Nanobody designs against a bacterial DUF1987 protein

A lysine projects from a helix of the target, one turn from an exposed isoleucine, setting a positive charge beside a hydrophobic patch. The target is a bacterial DUF1987 domain-containing protein, possibly one domain of it, and the binder is a nanobody. All structures and effects here are computed predictions, and no binding has been measured.

Target sequence: MENLFIQGNTDTPTISFDTHKNSFEVSGKIMPEDAAKCFEPMRNWFIDHGKLLKNQTKIVFKLDYINLESCKELLNLLILVEKSILLEGNSIEIDWYVKENNSIVQDTGQDLAELIKIPVNFKKY

Starting nanobody: QVQLQESGGGLVQPGGSLRLSCAASGSISNLLLMGWYRQPPGKQREWVATIFNDGSTYYADSVKGRFAISRDNAKNTVYLQMNDLKPEDTAVYYCNAYYRKTDSWGQGTQVTVSS

A model of the two together, with the target as the first chain:
């Protein structure tokens, strides 16, 4: 199973999927010029490798900001994960980290939790 | 709440084509997504393709480049065009609709790829 690492910048997230450590994290800001292209590496990674994930794997989101177009792409990504991975009997959970007073990220996480079957665990930092 | 009816399955030779249709009893514009799954003989149901309400499409690796999902909102119908069919594509194909954490399924249509 191949790792995925993409170093983010001021507008794009850092993506760190380390299969040896069983650590899967997306962090930073998600406000790219092309949201679909920004999410493409993660979509391809989950299509190629998602059904090989261990049970109770957690995907960690530590976001400072996410814009509306990226929220749509994230929702589509997570639904794709449901459709392509959870049918294999594997369980995946989301740890959604929210910095104090970050209402945009908090509201996004709550909206996602209402729309997807993947459990969303809210964490503060 | 939506009822789904698949059609278009059948027997086809390797390399052939089929188009599956899925008619919905209600408007599909309120559904987050629709898609196709299949269950090969003796295996678990597996994901094939998904089309979201914004028109974006996604495919399992095993069918990418050979299958195309599309929709016609006026007819409340989703299609799966299957080209270059292989024996491993033999399965019961199921239509699926997804809305607010709820899946709806059709009864399935048999596709058999055999010489």

Numbering is sequential along each chain, with no antibody scheme. The lysine and isoleucine are target K83 and I79. Each design is made from the parent sequence, meaning the best so far, and is compared with it.

K101M, in the binder's CDR3, is predicted to be strongly deleterious. K101 hydrogen bonds to the backbone of target A113 and lies against E114, L115 and I116, whereas the variant has no reliable placement. Methionine has similar reach but lacks the ammonium group, which probably suits the exposed carbonyls at this helix end.

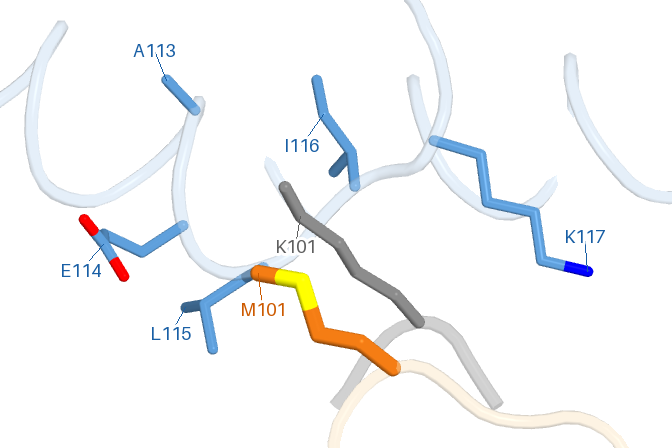
K101M overlaid on the parent pose near target A113 to K117, with the old side chain gray, the new one orange and target residues blue. These views use one predicted model apiece and draw its polar contacts as dashes; some don't hold up in repeat predictions, and the text doesn't count them.

For D103Y, also in CDR3, the prediction is strongly deleterious. The aspartate forms salt bridges with target K83 and K117. A bulky, neutral tyrosine cannot pair with those charges, which may be why the model no longer settles on a binding mode.

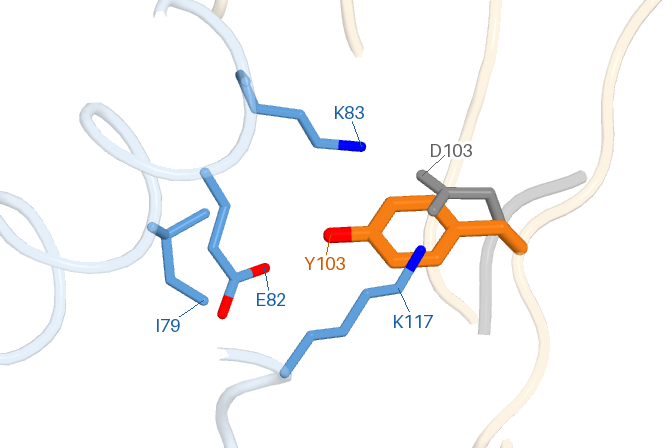
D103Y overlaid on the parent pose, with target I79, E82, K83 and K117.

The CDR3 swap Y98V is predicted to be deleterious. Y98 rests against target I79, K83 and K117 and hydrogen bonds to E82 and the L115 backbone. Valine is much shorter and has no polar group, so it probably cannot span that surface, though its own position is uncertain.

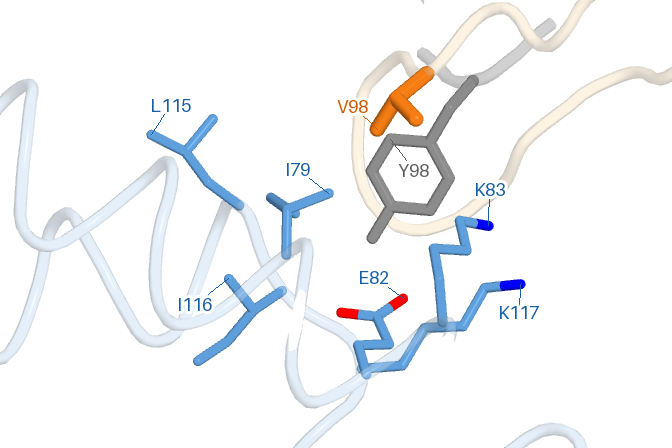
Y98V among target I79, E82, K83 and L115 to K117.

In CDR1, L33F is predicted to be deleterious. The leucine sits against target I79 and K83, and the phenylalanine variant cannot be placed with confidence. Both side chains are hydrophobic, which suggests that the larger, rigid ring is the wrong shape for this space.

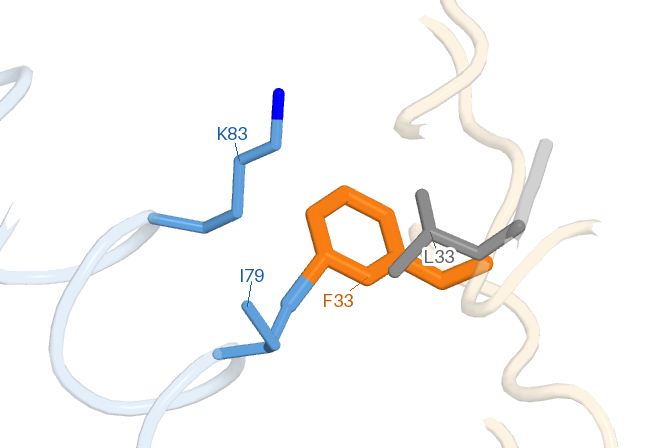
L33F beside target I79 and K83.

D54Y/Y58E/Y98A, spanning CDR2 and CDR3, is predicted to be strongly deleterious. It removes the salt bridge from binder D54 to target K72, the Y58 ring that lies on target R43 and L80, and nearly all of the Y98 side chain. No dependable complex emerges. The result agrees with Y98V, but the cost cannot be divided among the swaps.

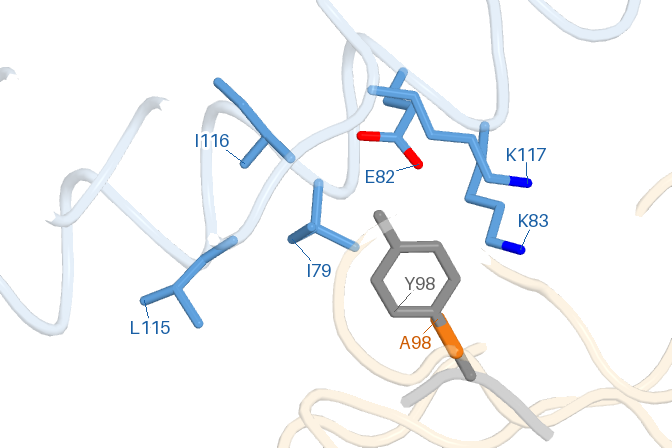
Y98A with target I79, E82, K83 and L115 to K117.

F52M, in CDR2, comes out as deleterious in the prediction. F52 covers target N76 and I79, and with methionine the binding geometry becomes uncertain. A flexible chain may be a poor substitute for a flat ring against this helix.

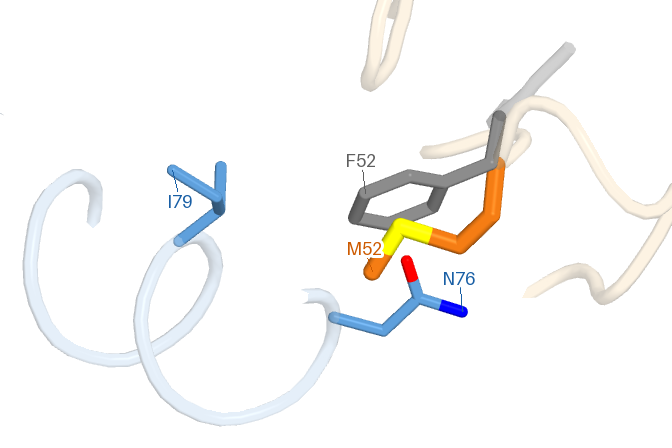
F52M next to target N76 and I79.

Together, D54R/Y98M/D103Y are predicted to be strongly deleterious. Arginine puts a positive charge where the binder paired with target K72. Methionine gives up the hydrogen bonds to target E82 and L115, and tyrosine removes the charge facing target K83 and K117. The new pose is unreliable, and D103Y, very costly alone, could be enough to explain the result.

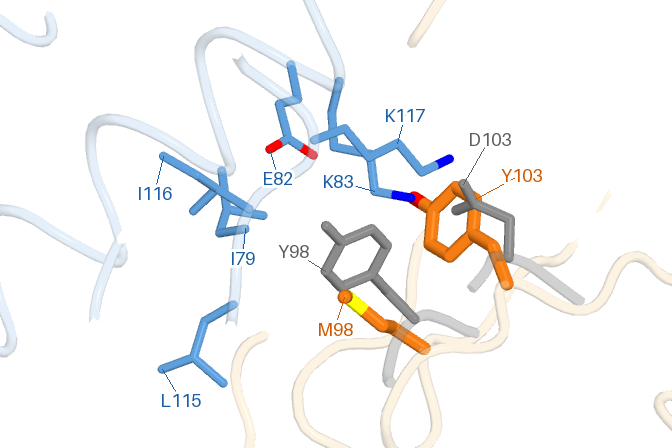
Y98M and D103Y overlaid on the parent pose near target I79, E82, K83 and L115 to K117.

The F52L design is predicted to be deleterious. Leucine keeps a hydrophobic side chain at the position facing target N76 and I79, yet yields no trustworthy placement. Taken with F52M, this suggests that the position needs a broad aromatic surface.

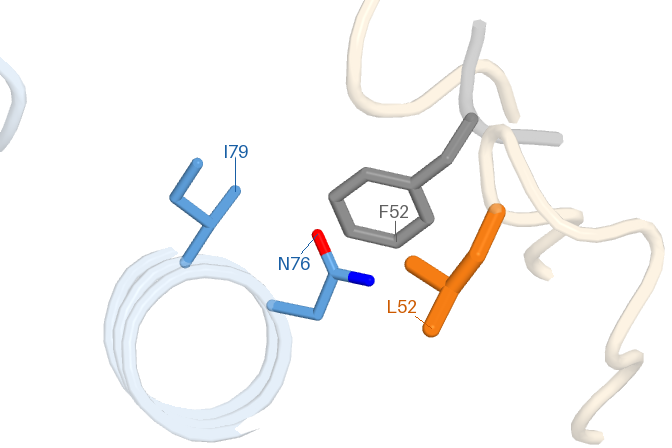
F52L next to target N76 and I79.

R100K, in CDR3, is predicted to be beneficial. The arginine has no consistent partner, while the lysine leans on target L115, perhaps because its slimmer chain fits there more easily. The design gains even though binder D54 loses its salt bridge to target K72. R100K joins the parent sequence.

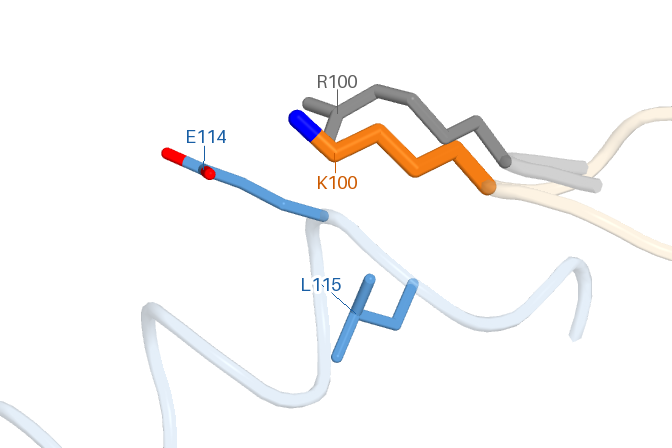
R100K beside target E114 and L115.

For Y59R/Y98K/D103R, the predicted effect is strongly deleterious. Y59 in CDR2 only grazes target I47, but binder Y98 engages target I79, E82 and L115, and binder D103 pairs with target K83 and K117. Reversing the charge opposite those lysines plausibly causes repulsion. With simultaneous swaps and no secure pose, none can be singled out.

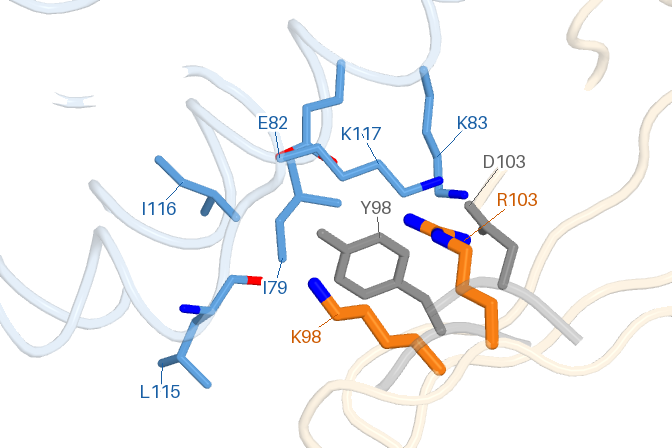
Y98K and D103R overlaid on the parent pose near target I79, E82, K83 and L115 to K117.

S56T, in CDR2, is predicted to be deleterious. The serine brushes target N76, and the threonine, with its extra methyl group, holds no persistent contact. So small a change in contacts does not explain the outcome.

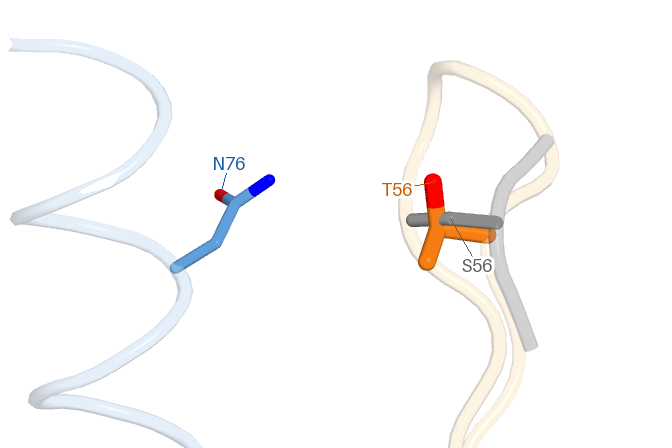
S56T near target N76.

With Y98W, the prediction is strongly deleterious. Tyrosine lies on target I79 and hydrogen bonds to E82 and the L115 backbone, while the tryptophan variant finds no convincing position. Aromatic character alone seems insufficient, since the indole is wider and lacks the terminal hydroxyl.

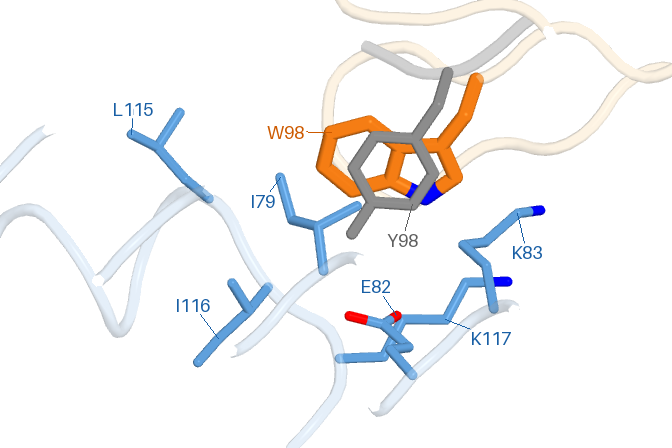
Y98W among target I79, E82, K83 and L115 to K117.

K101M, now alongside R100K, is predicted to be strongly deleterious. The swap removes the group that bonds to the target A113 backbone, and the complex again becomes poorly defined. The neighbouring binder lysine apparently cannot make up for it.

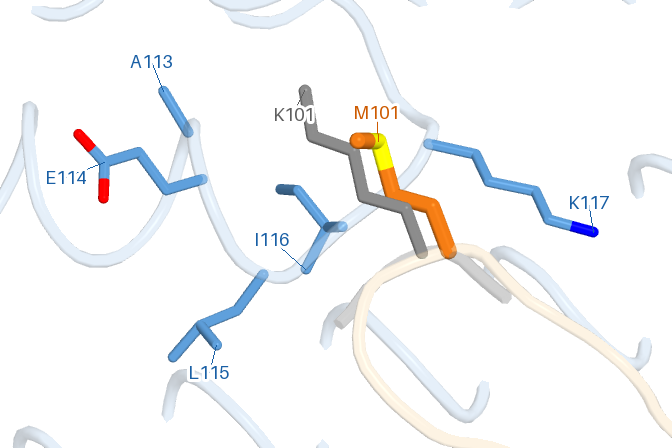
K101M beside target A113 to K117.

L31I/F52W/S56T, across CDR1 and CDR2, is predicted to be strongly beneficial. Where F52 covered target N76 and I79, W52 lies against K72, L75 and N76 and hydrogen bonds to N76. Binder T56 rests on target K72 and hydrogen bonds to it, while position 31 has no stable contact before or after. The pose also shifts. Framework Q44 gains a hydrogen bond to target E88, framework W47 trades target K83 for R43 and I47, and binder Y58 leaves target R43 and L80.

A larger ring with a hydrogen bond donor fits the apparent aromatic preference at 52. S56T was deleterious alone, so its new contacts may depend on the tryptophan or the shifted pose. No swap can take sole credit, and all three enter the parent sequence.

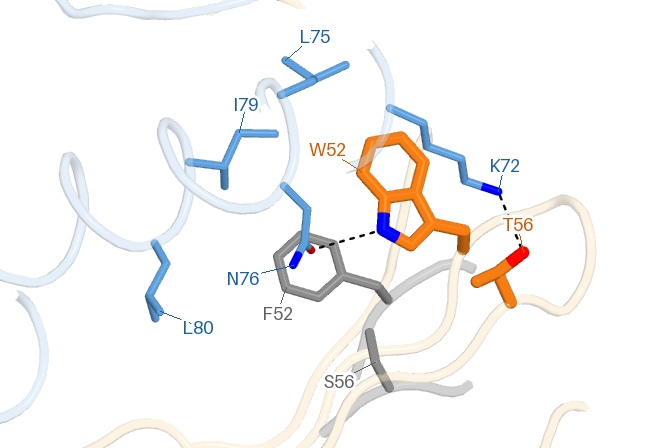
F52W and S56T with target K72, L75, N76, I79 and L80.

The CDR3 swap Y99S is predicted to be beneficial. Neither residue makes lasting contact with the target, although binder W52 now also reaches target I79. The effect is presumably indirect, perhaps a change in how the loop settles, and the local contacts do not explain it. Y99S is carried forward.

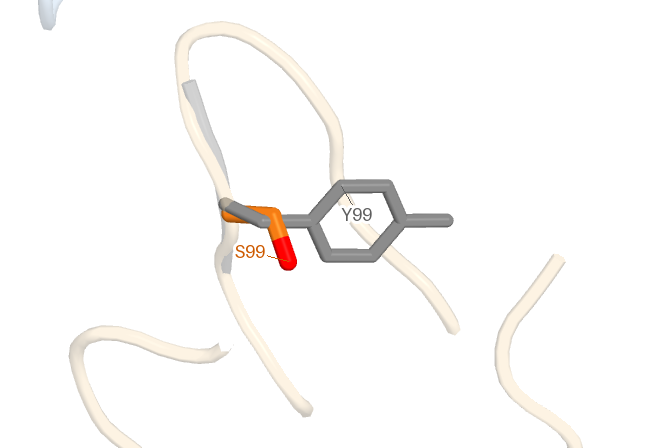
Y99S, with no target residue close enough to be drawn.

L33I/N96W/T102I, in CDR1 and CDR3, is predicted to be deleterious. W96 lies on target I79 and K83, where asparagine only skimmed K83, and binder Y98 gains contact with K83 too. However, I33 keeps only a faint touch on target I79, and position 102 loses its marginal contact with target K117. Elsewhere, binder W47 leaves target R43, W52 leaves target I79, and D61 loses a hydrogen bond to target N44. The added bulk may disturb the wider interface, though no swap is tested alone.

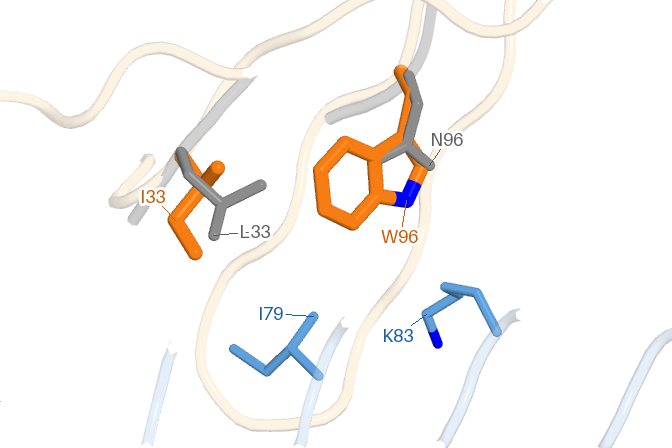
N96W and L33I beside target I79 and K83.

On the parent sequence containing W52 and S99, K101M is predicted to be strongly deleterious. Here K101 hydrogen bonds to the target A113 backbone, lies along E114 to I116, and bonds main chain to main chain with L115. Methionine keeps none of this. Binder K100 takes up the A113 bond, and N96 and S99 gain hydrogen bonds to target K83 and K117 respectively. Binder D103 escapes the like charge of target E82 but loses its salt bridge to K117. The rearrangement appears to be a poor replacement for lysine at 101.

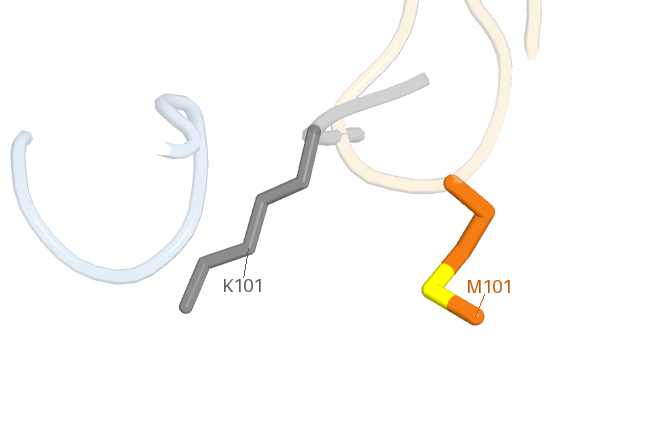
K101M with the earlier binder overlaid on the new pose, and no target residue near enough to be drawn.

The prediction for D103T is strongly deleterious. The aspartate pairs with target K83 and K117 despite sitting near target E82, and the threonine variant has no dependable placement. A small neutral residue fails as the bulky tyrosine did, which points to the negative charge as the feature that matters.

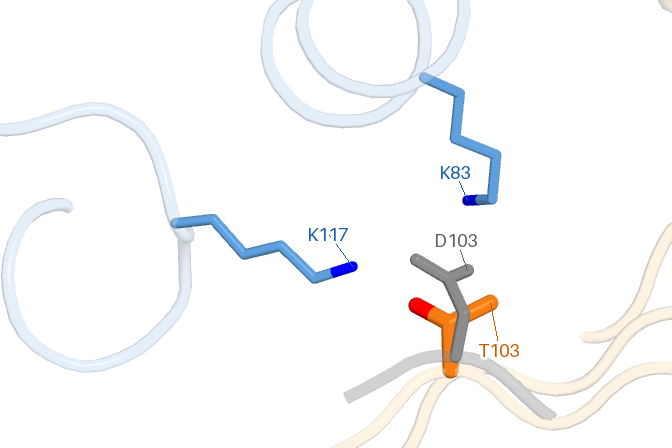
D103T overlaid on the parent pose, with target K83 and K117.

The best design overall carries L31I/F52W/S56T/Y99S/R100K. Relative to the start, this set is predicted to be strongly beneficial, and its interface is modelled with confidence.

Final nanobody: QVQLQESGGGLVQPGGSLRLSCAASGSISNILLMGWYRQPPGKQREWVATIWNDGTTYYADSVKGRFAISRDNAKNTVYLQMNDLKPEDTAVYYCNAYSKKTDSWGQGTQVTVSS

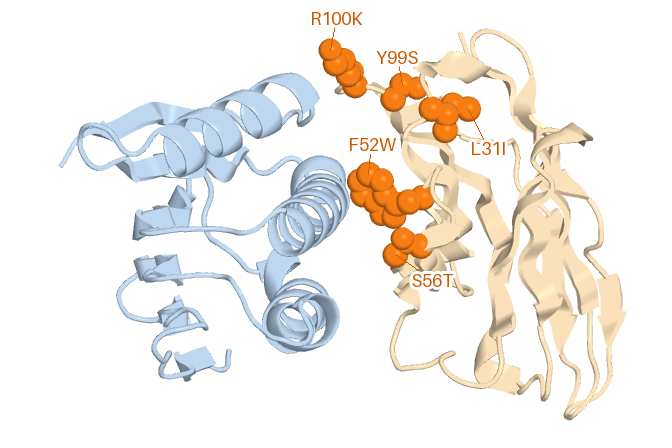
The whole final complex, with the target pale blue, the binder pale orange and side chains that differ from the start as orange spheres.

The predictions favor a binder that holds this target through three CDR3 positions. These are a tyrosine at 98 to span target I79, E82 and the L115 backbone, a lysine at 101 for the helix end around target A113, and an aspartate at 103 for target K83 and K117. Next to them, lysine is preferred to arginine at 100, against target L115, and serine to tyrosine at 99.

In CDR2, the predictions favor an aromatic at 52 along target K72 to I79, with the best result from tryptophan accompanied by binder T56 and I31. Leucine at 33 suits target I79. In the final model, binder D54 again pairs with target K72, and Y58 meets target E73 and N76. The framework contributes as well, with W47 on target R43, I47 and L80, Y37 and W105 on target K83, and polar links from Q44, D61 and K64 to target E88, N44 and E40 respectively, though these framework positions are untested.

The changes to avoid, by these predictions, are removing the charge at 101 or 103, replacing Y98 with either a smaller or a larger side chain, putting an aliphatic residue at 52, making S56T on its own, and adding bulk opposite target I79 and K83 at binder position 33 or possibly 96.